# Designing a minibinder against an Actinomycetes cyclic nucleotide-binding domain-containing protein

Target sequence: MDAEELASIPLLADLTTEQRAMVAEKLNEREVDVGTVLAREGDYAYSLFFVVDGLAAAAHETRLLTTLRPGDWFGEIGVLTHSTRSANVVALSRMRLLTLMAWDFSDLMHELPALGTRIRERALERLERD

Starting binder sequence: GRSFAATELDESEFGPPAVIGAQVDVDEDGETADVVAWIIDLDTGERLGALRFTIDAEDVTDDRIREIVIDNKDKARADEIVDITVN

In silico complex, binder last:
């Protein structure tokens, strides 16, 4: 993954080139087909995801919570709380994703505390809406 | 069990380019399925509508869900799930 491509992700856009390179080393690229279940409610959360391309739906029971587009991220709440997925997430198209494992996220929060603060703030905003 | 499906709609079938996202819950006996279908704008990600219906579990296919949604698109509303009857 090219560190400059990460600048298109709003959460990461304010990082310096060196900081984005640190993040890029921990990210794994993944391509998935339409209909792939990216998160199942109740499963333990081992990773969070960034959407590079494509569209996904996040749902709880029968309720559509939101859709996820390029620049969005998800799966952070279960990782931040060391718990289970709070929603089902399904690919609505072929998607290109970046995955960040929970342990790599912990390492990055030590090295980039401002990023950790932003992620926590956004997670709180999502919980207030849900 | 619960499963998920998605299928695209072309512009001639719904207007804007869209995708159907569907949650399918097959009943305990495996005979019927409850389907919630969201119609989502491909470009913006906004919900254009949502329909709920029950069909025989053996009829759960991407094509059948697509057909039902197209046939009932005028009933769909963006701010609620509309229950429909499928014959």
């Amino acid at each position: 993954m090219d560190a400059e491509e990460l600048a298109s992700i709003p959460l990461l856009a304010d990082l310096t080139t060196e900081q984005r390179a640190m993040v890029a080393e921990k990210l794994n690229e993944r391509e998935v087909d339409v209909g792939t279940v990216l998160a199942r409610e109740g499963d333990y959360a081992y990773s969070l995801f960034f959407v590079v391309d494509g569209l996904a739906a996040a749902a709880h029971e029968t309720r559509l919570l939101t859709t996820l587009r390029p620049g969005d991220w998800f799966g952070e709440i279960g990782v931040l709380t060391h718990s289970t997925r709070s929603a089902n997430v399904v690919a609505l198209s072929r998607m290109r994703l970046l995955t960040l494992m929970a342990w790599d996220f912990s390492d990055l929060m030590h090295e980039l505390p401002a990023l950790g603060t932003r992620i926590r703030e956004r997670a709180l905003e999502r919980l207030e809406r849900d | 069990g619960r499963s998920f499906a998605a299928t695209e709609l072309d512009e001639s079938e719904f207007g804007p380019p869209a995708v159907i996202g569907a949650q399918v819950d097959v009943d305990e006996d495996g005979e019927t399925a409850d389907v919630v279908a969201w119609i989502i704008d491909l470009d913006t990600g906004e919900r254009l509508g949502a329909l709920r219906f029950t069909i025989d579990a053996e009829d759960v296919t991407d094509d059948r869900i697509r057909e039902i949604v197209i046939d009932n698109k005028d009933k769909a509303r963006a701010d609620e799930i509309v229950d429909i009857t499928v014959n």

Every structure and outcome here comes from computation, not from laboratory measurement.

## 1. L42V and R47W

Two binder loop residues change: L42 grazes target L55, and R47 packs against target L64. The mutant's predicted hold on the target is far weaker, so the starting design remains the reference. No reliable pose emerges. Tryptophan may be too bulky beside target L64, but either substitution could be responsible.

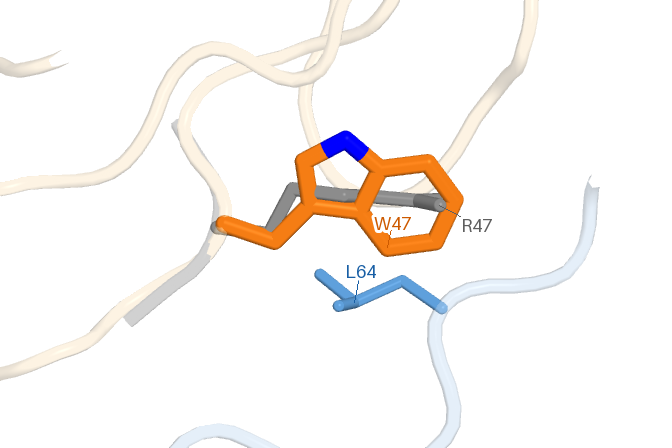
R47W beside target L64, with the old side chain gray, the new one orange and target residues blue. Here and below, any dashes link polar atoms that lie close in one sampled model; some don't hold up in repeat predictions, and the text doesn't count them.

## 2. D41L and D43G

Binder D41, on strand 3, brushes target L55, while loop residue D43 brushes target R69. In a word, the prediction is neutral, and the reference stays. The binder adopts a different pose, with L41 making no lasting contact and G43 grazing target E61, T62 and N88. This shift obscures each aspartate's role.

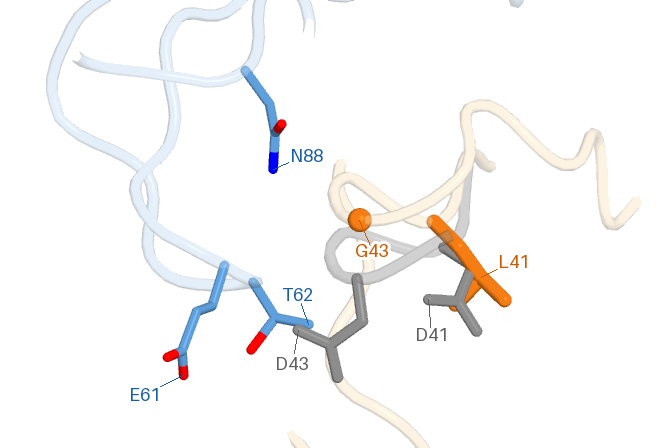
D43G and D41L near target E61, T62 and N88, with the old binder laid onto the new pose.

## 3. V19L and L42W

Binder V19, on strand 2, packs against target L92, and L42 lies at the edge of target L55. The pair is a heavy loser for predicted binding and is discarded. The mutant has no dependable pose. Both side chains grow, so crowding at either position is plausible.

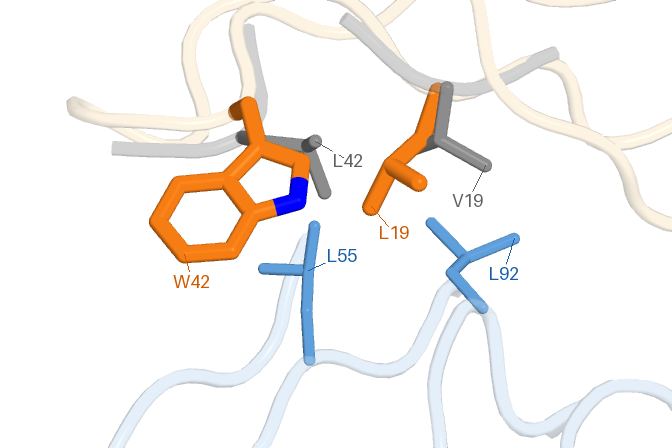
L42W and V19L near target L55 and L92, with the mutant laid onto the earlier pose.

## 4. R2I and R47L

Binder R2, on strand 1, lightly touches target R40, E61 and N88, while R47 rests on target L64. The modelled hold is stronger, and this mutant becomes the reference. I2 forms a backbone hydrogen bond with target R40, and L47 keeps the packing on L64. Removing a positive charge near target R40 may help, as may pairing leucine with leucine.

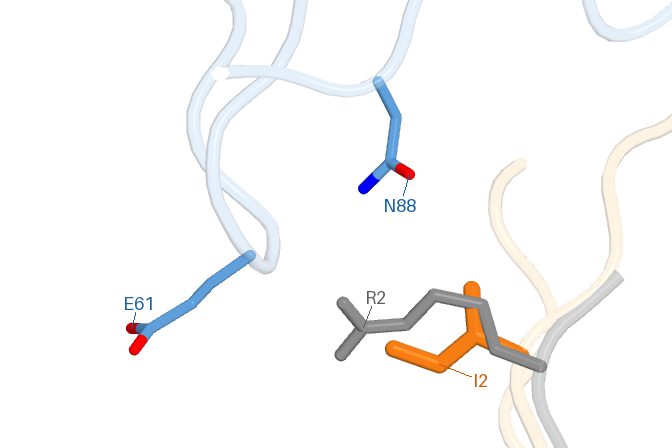
R2I with target E61 and N88.

## 5. G45E and L47M

Binder loop residue G45 hydrogen-bonds through its backbone to target T67, and L47 packs on target L64. The predicted result is worse, and neither substitution is kept.

E45 retains the T67 bond, packs on target L55 and R69, and adds a backbone hydrogen bond and salt bridge to R69. M47 still meets target L64, and binder W38 gains target A57. However, binder I40 loses target L92, and binder T44 loses its backbone bond to R69. The new contacts may come at the cost of the loop's fit.

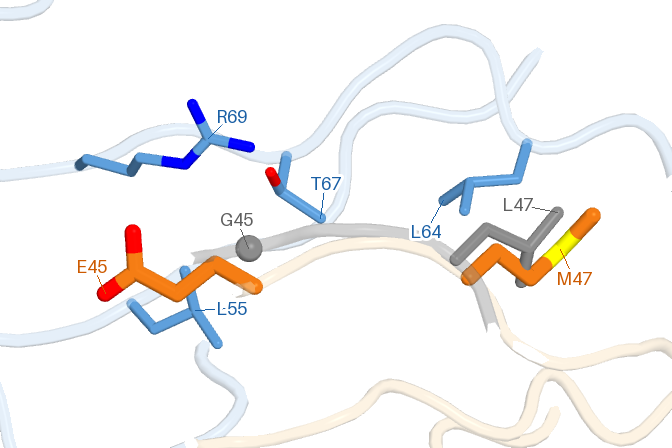
G45E and L47M with target L55, L64, T67 and R69.

## 6. P16V and D34E

Neither binder P16, in a loop, nor D34, on strand 3, contacts the target consistently. The pair is a winner for predicted binding and becomes the reference. V16 and E34 make no steady contact either, so the contacts do not explain the gain.

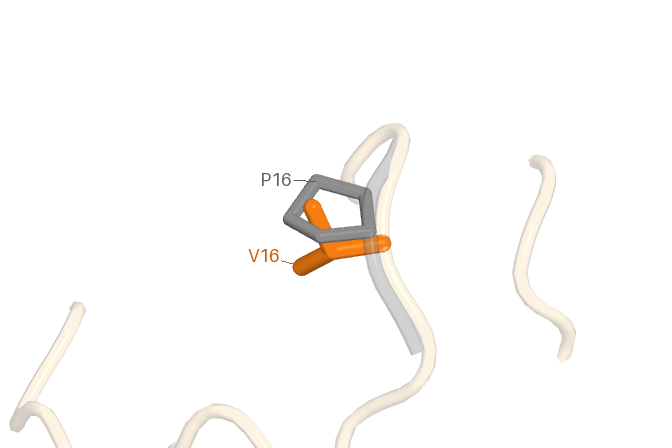
P16V, with no target residue close enough to draw.

## 7. D43N and G45A

Binder D43 skims target R69, and the G45 backbone bonds to target T67. The computed hold is much weaker, so the reference stands. A45 keeps the bond, but N43 has no steady contact. Losing a negative charge near target R69 may matter. Alternatively, the loop may need a backbone conformation that glycine adopts more easily than alanine or glutamate.

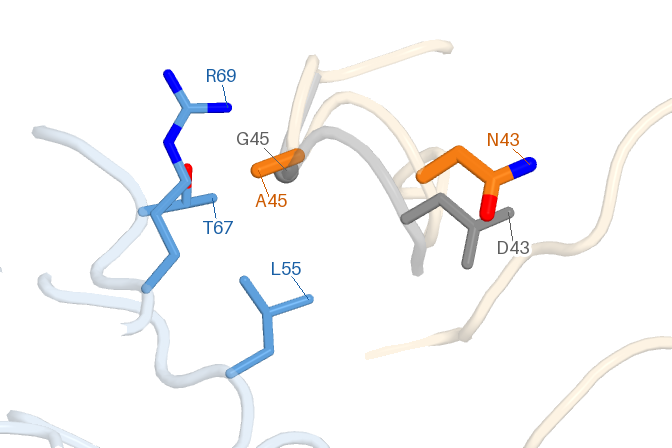
G45A and D43N with target L55, T67 and R69.

## 8. I40T and D43Y

Binder I40, on strand 3, packs against target T67 and L92, while D43 just reaches target R69. The prediction is far worse, and the mutant is dropped. No credible pose is found. Threonine makes a hydrophobic contact position smaller and more polar, a likely cost, although the bulky tyrosine could also interfere.

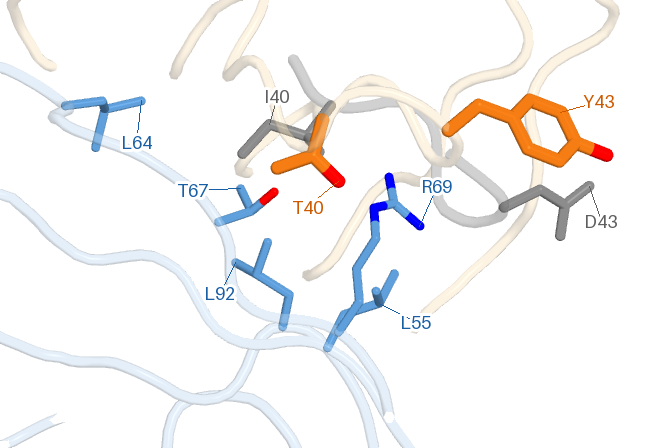
I40T and D43Y with target L55, L64, T67, R69 and L92.

## 9. I40P and D43A

The same binder residues change, I40 against target T67 and L92, and D43 near target R69. For predicted binding this pair loses badly and is set aside. The pose is again uncertain. Proline lacks an amide hydrogen and probably disrupts strand 3, while alanine removes the loop's charge at 43.

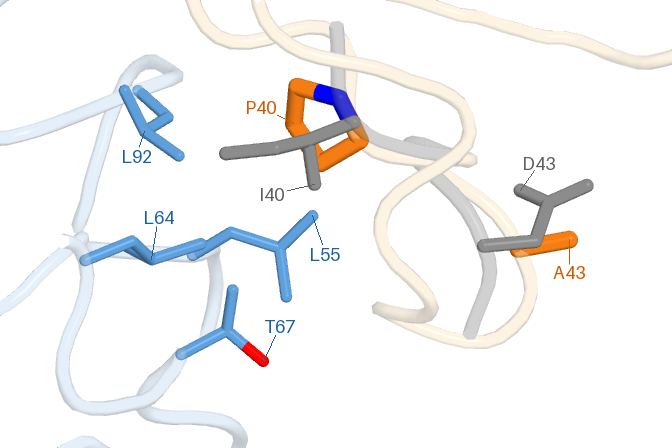
I40P and D43A with target L55, L64, T67 and L92.

## 10. V36Q and W38Q

On binder strand 3, V36 packs against target T62. W38 covers target A59 and L64 and hydrogen-bonds to the T62 backbone. The expected hold weakens sharply, and the reference is retained. The mutant finds no convincing pose. Glutamine can form hydrogen bonds, but probably cannot replace this broad nonpolar surface.

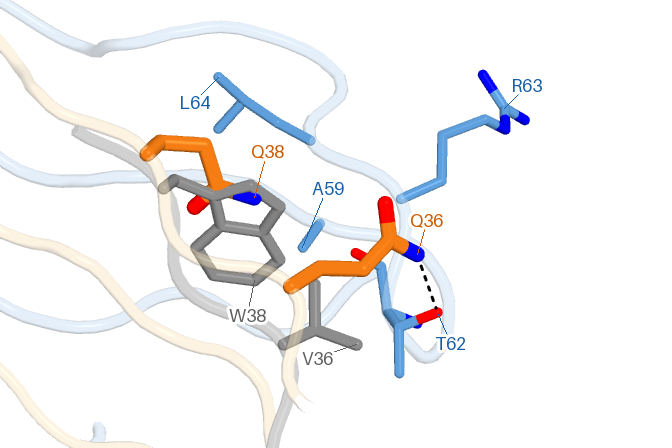
W38Q and V36Q with target A59, T62, R63 and L64.

## 11. F4N and I40L

Binder F4, on strand 1, lies against target V37, N88 and V90, and I40 against target T67 and L92. The computed verdict is much worse, so both residues stay as they were. No trustworthy pose results. Asparagine removes an aromatic ring from two target valines, and leucine lacks the β-branching that suits a strand; either change may be costly.

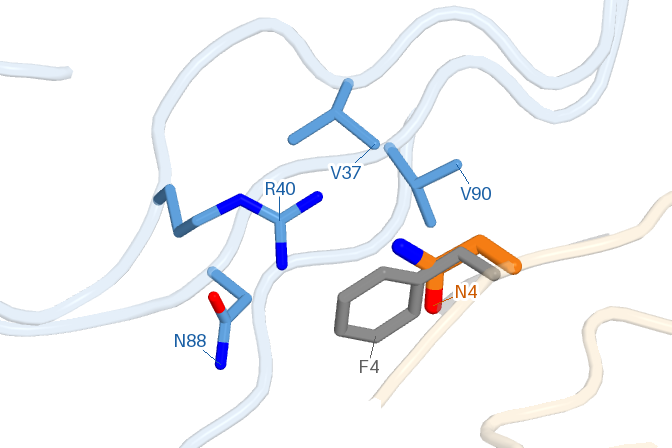
F4N near target V37, R40, N88 and V90, with the mutant laid onto the earlier pose.

## 12. F4L and L42M

Binder F4 packs on target V37, N88 and V90, while L42 grazes target L55 and L92. The pair is a major loser in predicted binding and is rejected. L4 keeps the same partners, and M42 only brushes target L55, L92 and S93. Leucine may fill the site less well than phenylalanine, but the contacts hardly explain so large a loss.

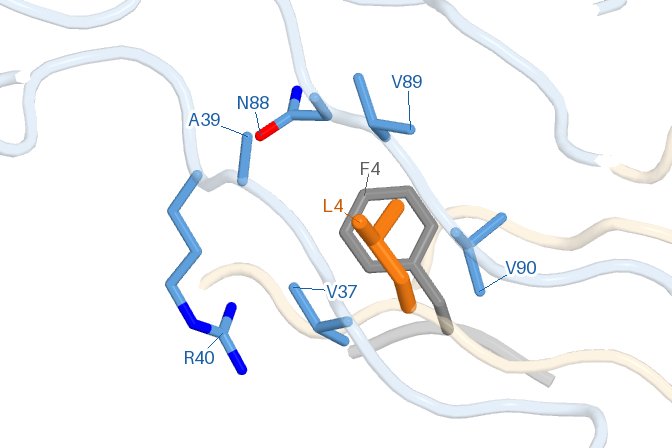
F4L with target V37, A39, R40, N88, V89 and V90.

## 13. L42A and L47A

Binder L42 lightly contacts target L55 and L92, and L47 packs on target L64. The predicted hold is weaker, leaving the reference unchanged. A42 loses target L92 and only skims L55, while A47 scarcely reaches L64. The methyl groups are probably too short to cover these target leucines.

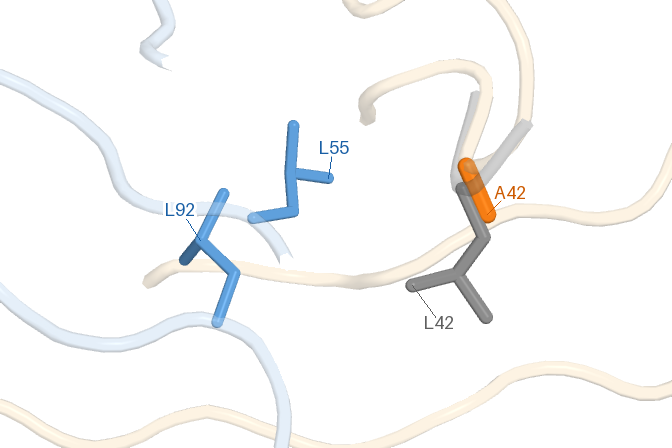
L42A with target L55 and L92.

## 14. D43E and T44I

Binder D43 brushes target R69, and its loop neighbor T44 makes a backbone hydrogen bond to that arginine. The modelled outcome is worse, and the pair is not kept. I44 preserves the bond, but E43 has no steady contact despite retaining the charge. Short polar side chains may suit this loop's shape.

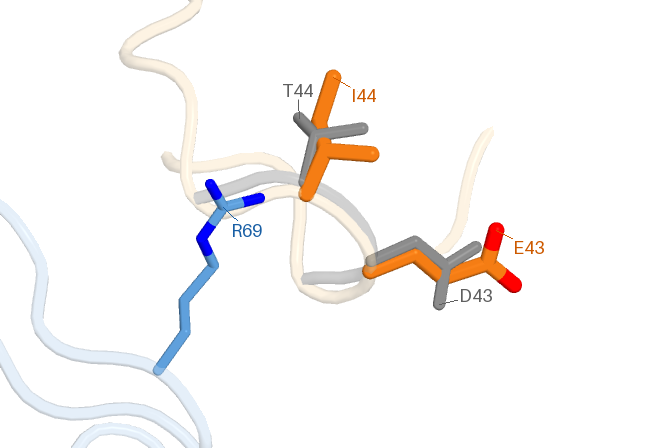
T44I and D43E with target R69.

## 15. F4L and L42R

Binder F4 sits on target V37, N88 and V90, with L42 at the margin of target L55 and L92. This pair loses on predicted binding, and the reference stays. L4 retains its partners, R42 merely grazes target L55, and binder Q23 gains packing on target E61. Mutant 12 shares F4L and fares worse still, so arginine appears better tolerated than methionine at 42, for reasons the contacts leave unclear.

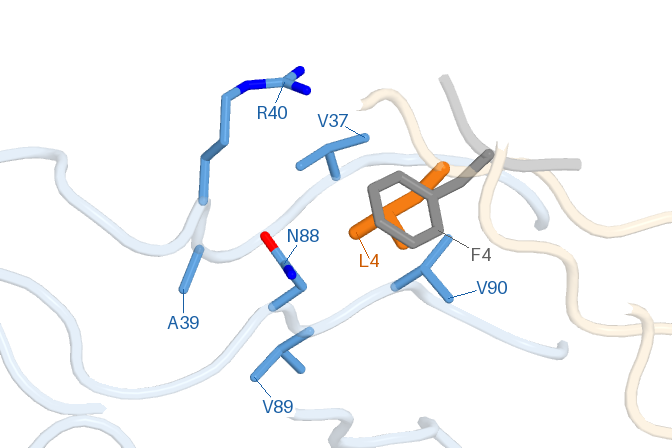
F4L with target V37, A39, R40, N88, V89 and V90.

## 16. A6V and L42F

Binder A6, on strand 1, packs against target L92, while L42 touches target L55 and L92 only lightly. The predicted hold is stronger, and both substitutions enter the reference. V6 reaches target V34 as well as L92, and F42 packs on target L55 and S93. Each appears to fill nonpolar space, though their contributions cannot be separated.

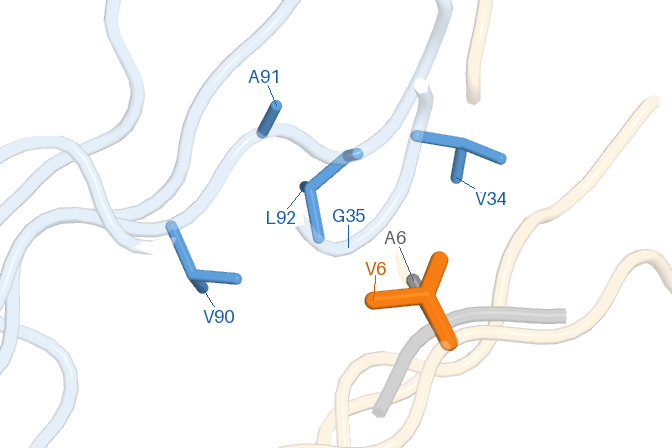
A6V with target V34, G35, V90, A91 and L92.

## The final design and what the target favors

Mutant 16 is the best design, carrying R2I, A6V, P16V, D34E, L42F and R47L. Its interface is confidently modelled, and its predicted binding is far better than that of the starting design.

Final binder sequence: GISFAVTELDESEFGVPAVIGAQVDVDEDGETAEVVAWIIDFDTGELLGALRFTIDAEDVTDDRIREIVIDNKDKARADEIVDITVN

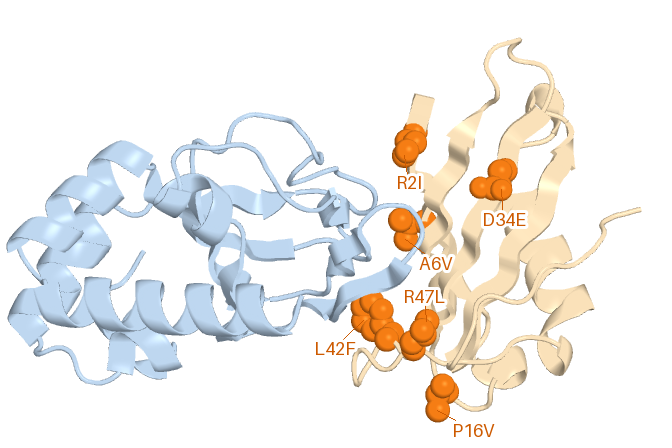
The final complex, with the target pale blue, the binder pale orange and side chains that differ from the start as orange spheres.

Because substitutions come in pairs, preferences at single positions are inferences. The predictions favor a largely hydrophobic binder face. Aromatic F4 covers target N88 and V90, while compact V6 and V19 meet target L92. On strand 3, V36 meets target T62, the large W38 ring covers target A59 and L64, and β-branched I40 packs on target L64 and T67. Loop residues F42 and L47 add nonpolar contact with target L55 and L64, respectively.

Hydrogen bonds involving the backbone complete the interface: binder I2 to target R40, Q23 to target E61, W38 to target T62, D43 and T44 to target R69, and G45 to target T67. The predictions favor keeping the short polar residues and glycine of that loop.

They disfavor polar replacements at binder positions 4, 36, 38 and 40, proline in strand 3, and trimming 42 and 47 to alanine. Size alone is no guide: phenylalanine at 42 belongs to the best design, whereas the mutants with tryptophan at 42 or 47 have no reliable pose.